# Nanobody variants against the Mucilaginibacter HicA toxin

The target is the HicA toxin of a Mucilaginibacter toxin-antitoxin system.

Target sequence: MLPATNHTLEKLEMLLKTAGYRVRYEKGNFKTNACLLLNSRMVIINRFSNLESKILAIVELLRELEVDFKLLDEKQIAFLQEIKQTKLQL

Starting nanobody, numbered sequentially along the chain: QVQLQESGGGLVQAGGSLTLSCAVSGLTGSNYYTGWFRQAPGKEREFVAAINWDGDSTYYTDSVKGRFTISRDNAKNTVFLQMNSLKPEDTAVYYCAAVRARRSFFSTSRGFFDYWGQGTQVTVSS

This is the structural model for those sequences.
Amino acid sequence: MLPATNHTLEKLEMLLKTAGYRVRYEKGNFKTNACLLLNSRMVIINRFSNLESKILAIVELLRELEVDFKLLDEKQIAFLQEIKQTKLQL
Amino acid sequence: QVQLQESGGGLVQAGGSLTLSCAVSGLTGSNYYTGWFRQAPGKEREFVAAINWDGDSTYYTDSVKGRFTISRDNAKNTVFLQMNSLKPEDTAVYYCAAVRARRSFFSTSRGFFDYWGQGTQVTVSS
Repeated sequence: MLPATNHTLEKLEMLLKTAGYRVRYEKGNFKTNACLLLNSRMVIINRFSNLESKILAIVELLRELEVDFKLLDEKQIAFLQEIKQTKLQL
Repeated sequence: QVQLQESGGGLVQAGGSLTLSCAVSGLTGSNYYTGWFRQAPGKEREFVAAINWDGDSTYYTDSVKGRFTISRDNAKNTVFLQMNSLKPEDTAVYYCAAVRARRSFFSTSRGFFDYWGQGTQVTVSS
């Protein structure tokens, strides 16, 4: 289980950026905590979501995202594998 | 059972307008996204626009911003795509797509959407 901390959020952001995605925080009328704009390689995070909700949304997004492991260092690969092994029941 | 039925396609001159409709059945009582994708000859199906279940969040690909408007009529379970200032590059088969809102994120990826209509042809002549 990932801790709901700013450090965790920063690690998730760095993972997305290293994987080739831009990360933006936006104010908006979101019904979700994050949005993936695939063609633009952009992840938009709802600025008003609480820390735990932001982390959960990025974790769920990363589980479905195809990421080239060659882009990542060894620590990031381990982190991504941990994320993919921690499944939420739907 | 979920069904999506597109209508409103046709032939139009450049600069003209069309309204596409998507009638959604089988998702009543669920929160779901509805969107439009299009596929031009020889190209992959691409995201055009989407709207959430109560209509207050909309998404557009950059090439249609300011020209296309997605909207919904919840009483009729129908989603509309108003296409203005049409250009020849808008020529494509337009597909309605839908997905139940089960995730904490939204994605414009084709694979994010579970249900698809059969498509309606839009042809924009010079």

All structures and binding effects here are computed, and none has been tested by experiment.

## Methionine in place of Tyr33

With methionine in place of Tyr33 in CDR1, the mutant is expected to be a weaker binder than the starting design. The tyrosine only grazes target Thr32, and methionine makes no lasting contact at all. A rigid ring may suit this spot better than a flexible chain. The starting design remains the template, the best so far, on which each new mutant is built.

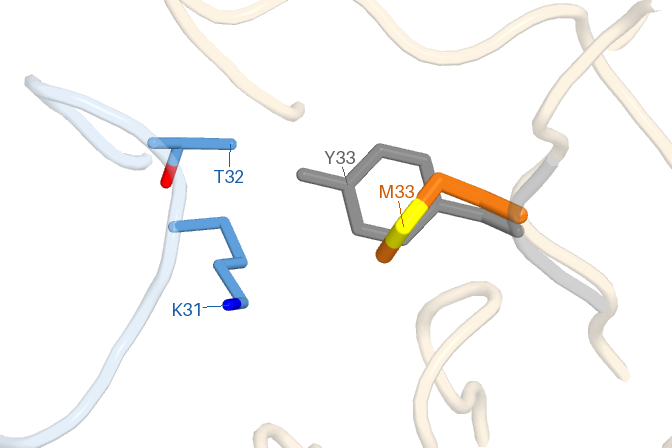
Methionine in place of Tyr33 near target Lys31 and Thr32, with the old side chain gray, the new one orange and target residues blue. Dashes in these pictures mark polar contacts in a single prediction; the discussion ignores those that don't recur across predictions.

## Glutamate in place of Ser104

Glutamate in place of Ser104 in CDR3 scores below the template. The serine rests against target Ala57 and hydrogen-bonds to Glu60 through both side chain and backbone. Glutamate keeps the backbone bond to target Asn33 and leans on Leu56 and Glu60, but loses the Ala57 contact and both Glu60 bonds. A longer, negative side chain probably fits poorly beside another carboxylate.

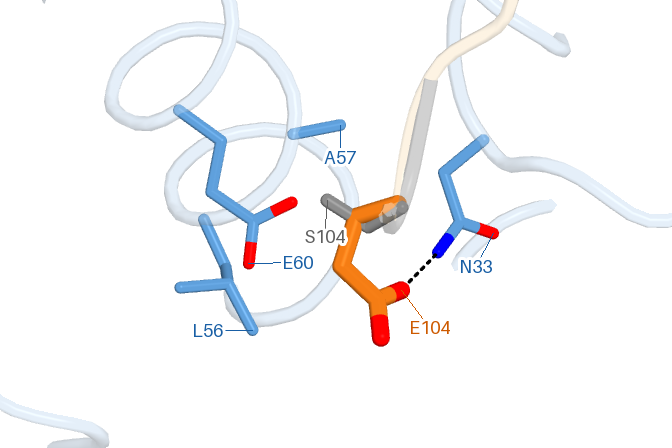
Glutamate in place of Ser104, with target Asn33, Leu56, Ala57 and Glu60.

## Isoleucine in place of Ser57, methionine in place of Phe105

This mutant, with isoleucine in place of Ser57 in CDR2 and methionine in place of Phe105 in CDR3, scores far below the template. It has no reliable modeled position on the target. Ser57 bonds to the backbone of target Asn29, while Phe105 lies against Ala34 on a strand and Glu60, Leu61 and Glu64 on a helix. Losing that bridging ring is a plausible cause, though either replacement could contribute.

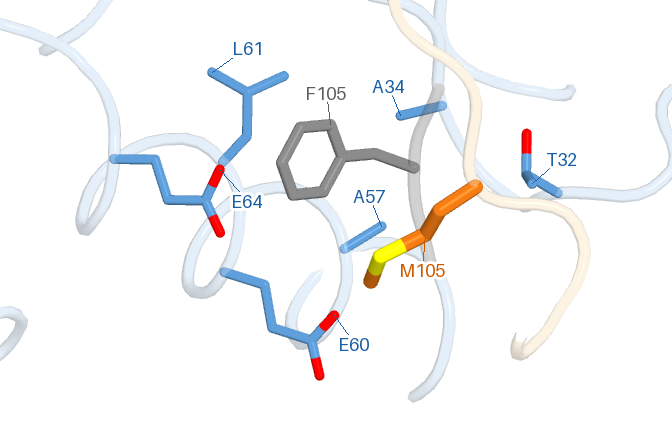
Methionine in place of Phe105, overlaid on the template's pose, near target Ala34, Glu60, Leu61 and Glu64.

## Tyrosine in place of Phe106, isoleucine in place of Thr108

Tyrosine in place of Phe106 and isoleucine in place of Thr108, both in CDR3, are expected to make a much weaker binder. In the template, Phe106 pairs backbone to backbone with target Ala34 and Leu36. Thr108 continues the pairing at Leu36, touches Leu37 and bonds to the Leu38 backbone. The mutant cannot be placed with confidence, and the two replacements cannot be judged separately.

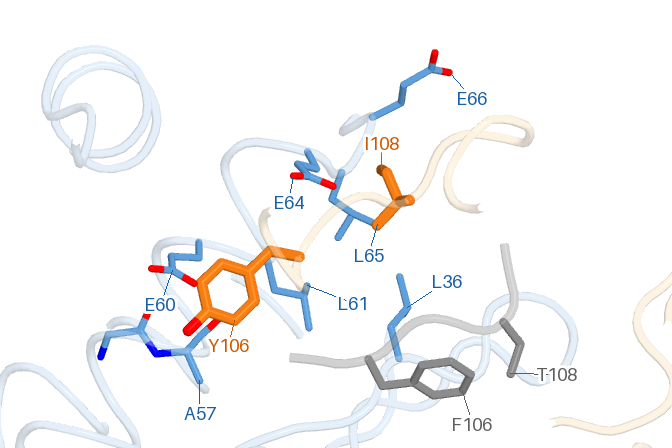
Tyrosine in place of Phe106 and isoleucine in place of Thr108, overlaid on the template's pose, with target Leu36, Glu60, Leu61 and Glu64.

## Valine in place of Ser104, isoleucine in place of Phe106

Combining valine in place of Ser104 with isoleucine in place of Phe106 scores far below the template. No dependable complex emerges. Valine lacks a hydroxyl for target Glu60, and both new side chains branch close to the backbone that pairs with the target, so either might disturb the fit.

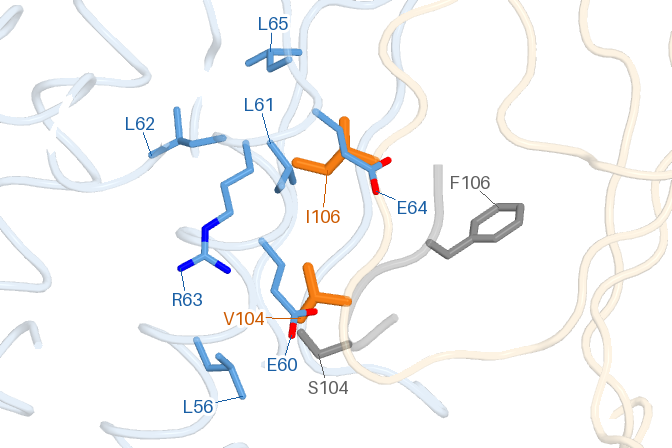
Valine in place of Ser104 and isoleucine in place of Phe106, overlaid on the template's pose, with target Leu56, Glu60, Leu61 and Glu64.

## Tyrosine in place of Ser57

Tyrosine in place of Ser57 scores about level with the template. It exchanges the bond to the target Asn29 backbone for a hydrogen bond to Glu26 and packing against Asn29 and Phe30. There seems to be room for a ring here, but the added contacts bring no net gain, and serine stays.

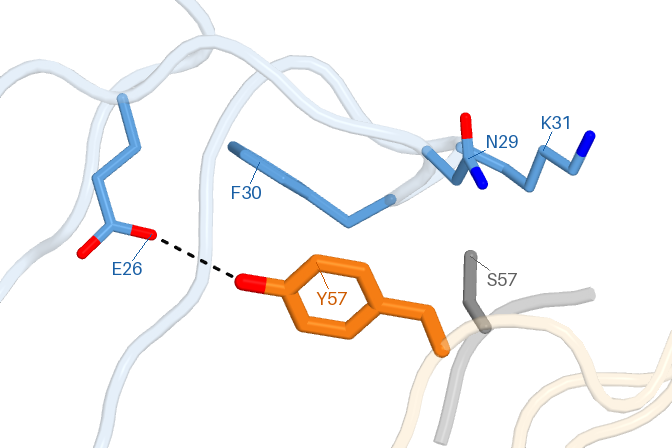
Tyrosine in place of Ser57, with target Glu26, Asn29, Phe30 and Lys31.

## Tyrosine in place of Phe112

With tyrosine in place of Phe112 in CDR3, the nanobody is expected to be a stronger binder. Both rings merely brush target Glu64, so direct contacts do not explain the gain. Binder Ser109 now packs against target Leu38, which may reflect a small shift of the loop. This mutant becomes the template.

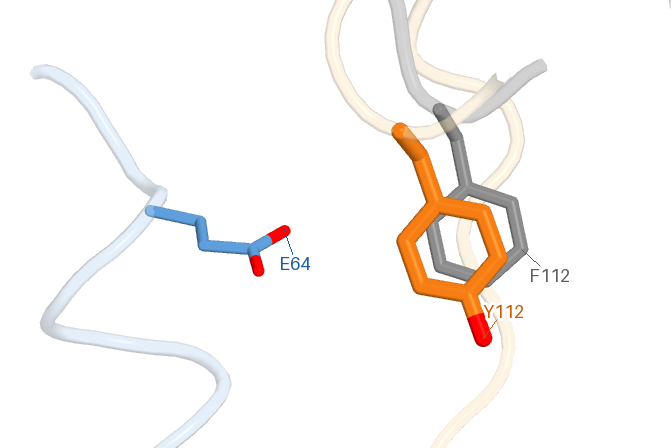
Tyrosine in place of Phe112, beside target Glu64.

## Phenylalanine in place of Tyr33, asparagine in place of Ser57

Phenylalanine in place of Tyr33, together with asparagine in place of Ser57, scores above the Tyr112 template. Where Tyr33 skims target Lys31 and Thr32, phenylalanine settles against Thr32. Ser57 by now hardly reaches target Asn29, whereas asparagine packs against Phe30 and bonds to the Lys31 backbone, a natural partner for an amide.

Binder Asp54 also gains packing against Lys31, while binder Thr61 loses a hydrogen bond to target Asn39 and Ser109 leaves Leu38. A closer grip on the target loop plausibly outweighs these losses, though neither replacement can be credited alone. Both join Tyr112 in the template.

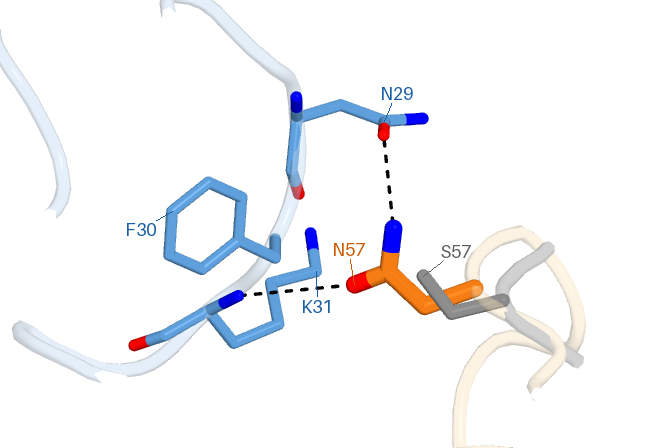
Asparagine in place of Ser57, with target Asn29, Phe30 and Lys31.

## Asparagine in place of Arg103, tryptophan in place of Phe106

A much weaker binder is expected from asparagine in place of Arg103 and tryptophan in place of Phe106, both in CDR3. Arg103, which forms a salt bridge with target Glu64 in the starting design, bonds in this template to the backbones of Lys31 and Asn33. The mutant's placement is uncertain; asparagine may be too short, or tryptophan too large.

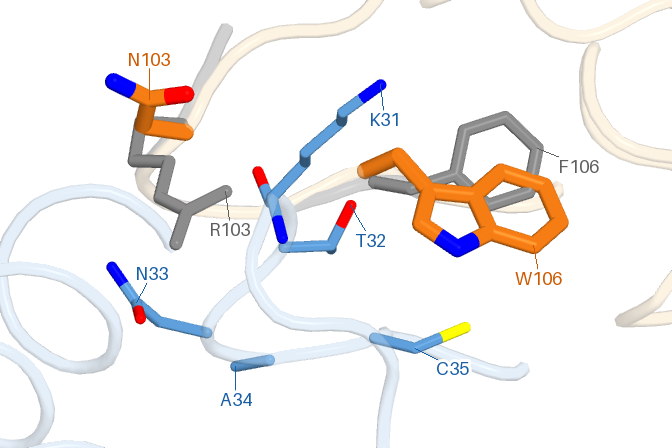
Asparagine in place of Arg103 and tryptophan in place of Phe106, along target Lys31 to Cys35.

## Threonine in place of Asp54, threonine in place of Ser107

The mutant with threonine in place of both Asp54 in CDR2 and Ser107 in CDR3 scores far below the template. It finds no trustworthy binding position. Neutral threonine cannot reproduce the salt bridge from Asp54 to target Lys31, and an extra methyl at 107 might crowd target Leu36, where the serine rests.

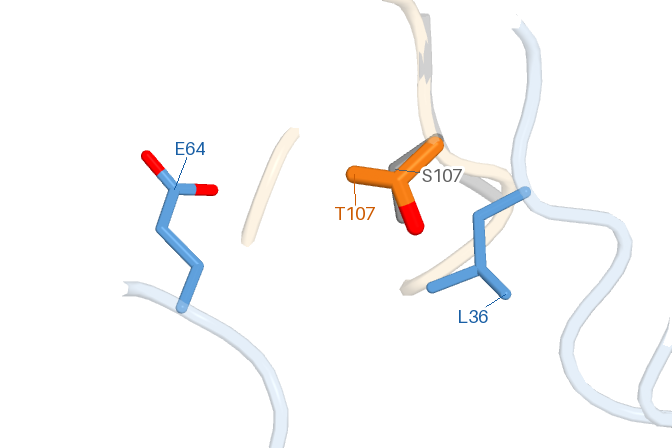
Threonine in place of Ser107, with target Leu36 and Glu64.

## Tyrosine in place of Phe106, asparagine in place of Tyr112

Tyrosine in place of Phe106, paired with asparagine in place of Tyr112, is expected to be a much weaker binder. The complex is again poorly defined. Phe106 pairs with the target strand and Tyr112 only brushes Glu64. Both mutants carrying Tyr106 fare badly, but each has a second replacement that could be responsible.

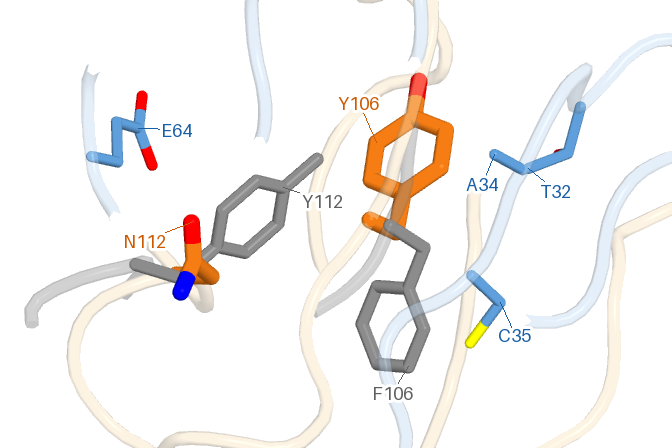
Tyrosine in place of Phe106 and asparagine in place of Tyr112, with target Thr32, Ala34, Cys35 and Glu64.

## Leucine in place of Phe106

On its own, leucine in place of Phe106 scores far below the template. No convincing pose remains. Leucine could in principle make the same backbone bonds to target Ala34 and Leu36, so those contacts do not explain the drop. The phenyl ring may hold CDR3 in the shape needed for pairing.

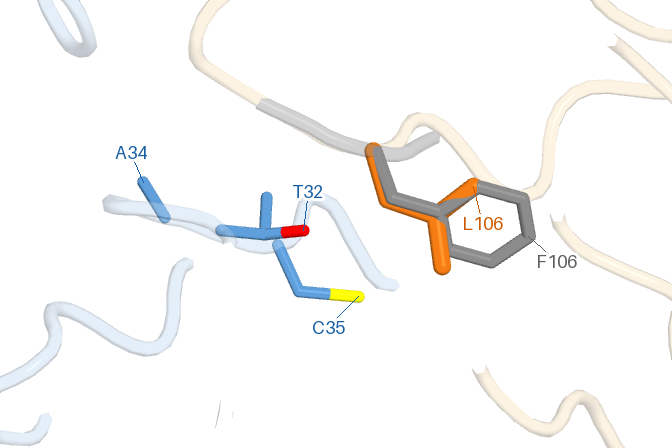
Leucine in place of Phe106, with target Thr32, Ala34 and Cys35.

## Tyrosine in place of Thr108

Tyrosine in place of Thr108 is expected to give a much weaker binder. The threonine bonds to the backbones of target Leu36 and Leu38 and touches Leu37, while the mutant cannot be positioned reliably. A short side chain with a hydroxyl near the backbone probably suits this strand edge, and neither tyrosine nor the earlier isoleucine offers that.

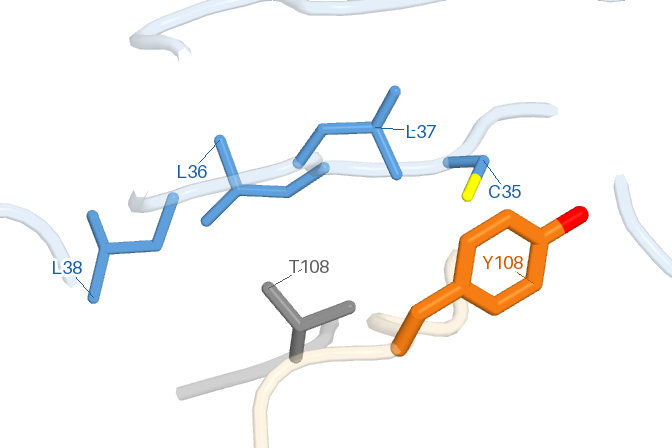
Tyrosine in place of Thr108, along target Cys35 to Leu38.

## Leucine in place of Ser104

With leucine in place of Ser104, the mutant scores far below the template. Its pose is unresolved. The serine bonds to the backbones of target Asn33 and Ala34, nestles against Ala57 and Glu60, and hydrogen-bonds to Glu60. Like glutamate and valine, leucine is larger and cannot donate that side-chain bond, which suggests a tight site needing a small hydroxyl-bearing residue.

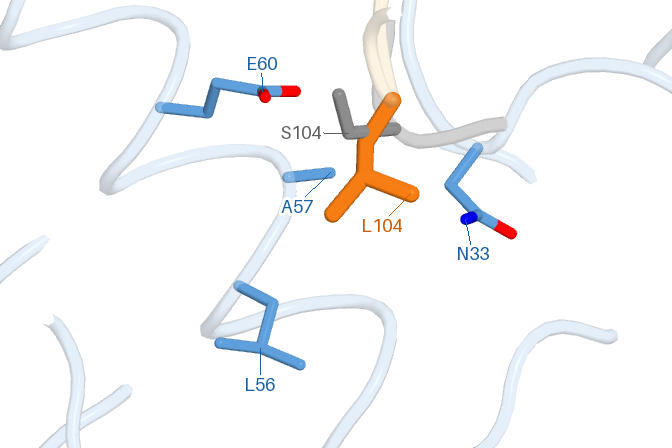
Leucine in place of Ser104, with target Asn33, Leu56, Ala57 and Glu60.

## Asparagine in place of Phe33, phenylalanine in place of Asn57

Asparagine in place of Phe33 and phenylalanine in place of Asn57 are expected to make a much weaker binder. Position 33 lets go of target Thr32. The ring at 57 touches target Phe30 and Cys35 but loses the bond to the Lys31 backbone.

Binder Tyr59 shifts from target Cys35 to Leu37, Arg102 loses its salt bridge with target Glu64, and Thr108 loses a bond to the Leu36 backbone. The disturbance thus appears to spread into CDR3, though its source within the pair is unclear.

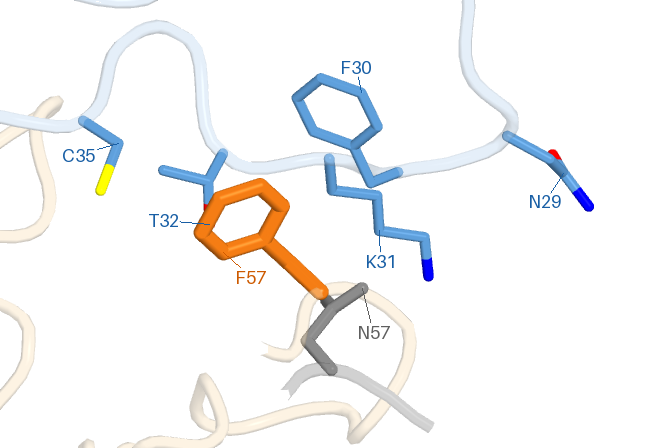
Phenylalanine in place of Asn57, with target Phe30, Lys31 and Cys35.

## Valine in place of Phe106

Valine in place of Phe106 scores far below the template. The pairing with target Ala34 and Leu36 gives way to an uncertain pose. Valine generally favors strands, so this result and the leucine one suggest that neither strand preference nor hydrophobicity can substitute for the ring.

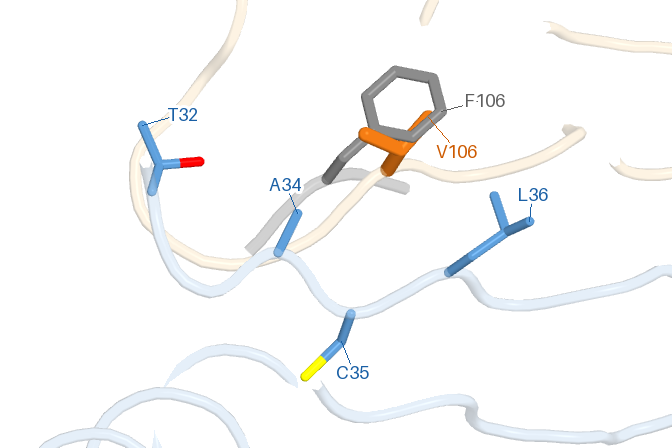
Valine in place of Phe106, with target Thr32, Ala34, Cys35 and Leu36.

## Glycine in place of Ser107

The mutant with glycine in place of Ser107 is expected to be a much weaker binder. It has no well-defined position on the target. Glycine removes the side chain that meets target Leu36 and may loosen the backbone between Phe106 and Thr108, the two binder residues that pair with it.

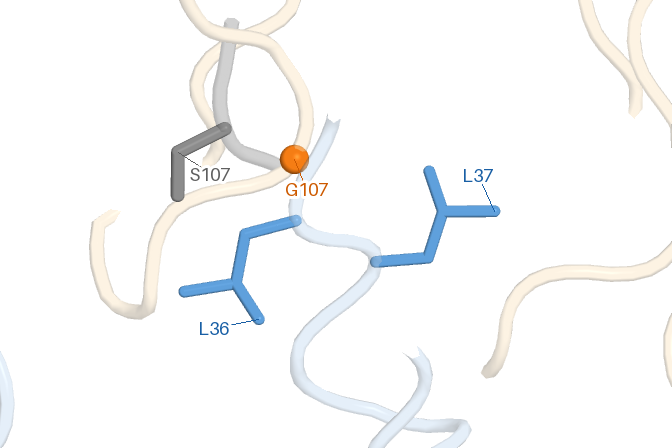
Glycine in place of Ser107, with target Leu36 and Leu37.

## Alanine in place of Asp54, leucine in place of Arg103

Alanine in place of Asp54 and leucine in place of Arg103 together score far below the template. Alanine gives up the salt bridge and packing with target Lys31. Leucine keeps the backbone pairing with target Asn33 but not the bond to the Lys31 backbone. Binder Phe33, Trp53 and Ser104 also lose their packing against target Thr32, Lys31 and Ala57, respectively. Removing two polar links to Lys31 probably loosens this whole region.

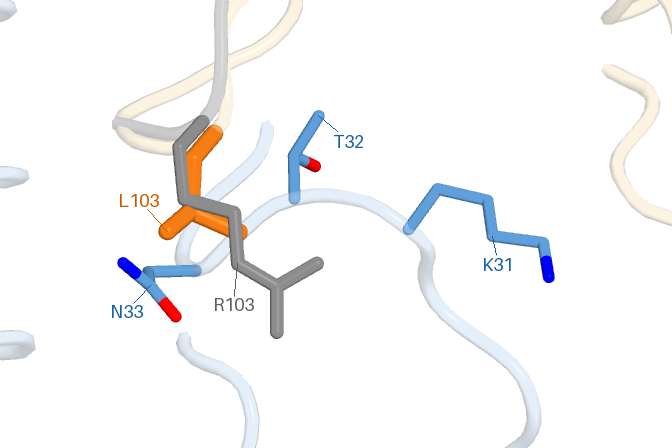
Leucine in place of Arg103, with target Lys31, Thr32 and Asn33.

## The resulting design

The best design carries phenylalanine in place of Tyr33, asparagine in place of Ser57 and tyrosine in place of Phe112. It scores far above the starting design, although its modeled interface is only moderately confident.

Final sequence: QVQLQESGGGLVQAGGSLTLSCAVSGLTGSNYFTGWFRQAPGKEREFVAAINWDGDNTYYTDSVKGRFTISRDNAKNTVFLQMNSLKPEDTAVYYCAAVRARRSFFSTSRGYFDYWGQGTQVTVSS

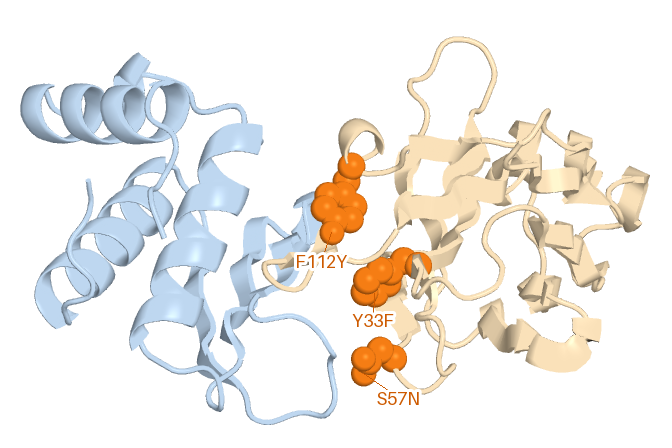
The final complex, with the target pale blue, the binder pale orange and side chains that differ from the start as orange spheres.

## What the predictions favor against HicA

The predictions favor a CDR3 that pairs with the target backbone from Asn33 to Leu38. They call for small hydroxyl-bearing residues in that stretch: Ser104 facing target Glu60, Ser107 against Leu36, and Thr108 along Leu36 to Leu38. Binder Phe106 appears to need its ring, and Phe105 bridges the target's strand and helix, though it is never replaced alone. Added bulk at 104 or 108, aliphatic side chains at 106 and glycine at 107 are best avoided.

Around target Lys31, the favored arrangement has acidic Asp54 and Asp56 meeting the charge, Trp53 packing alongside, and Asn57 and Arg103 bonding to the backbone. Support for keeping Asp54 and Arg103 comes only from double mutants. Binder Arg102 supplies a positive charge for target Glu64, and Tyr59 covers Cys35.

The modeled gains come from positions outside the paired strand: tyrosine at 112, and phenylalanine at 33 combined with asparagine at 57. The predictions favor modest changes at such sites, keeping a ring at 33 and leaving binder residues 103 to 108 intact.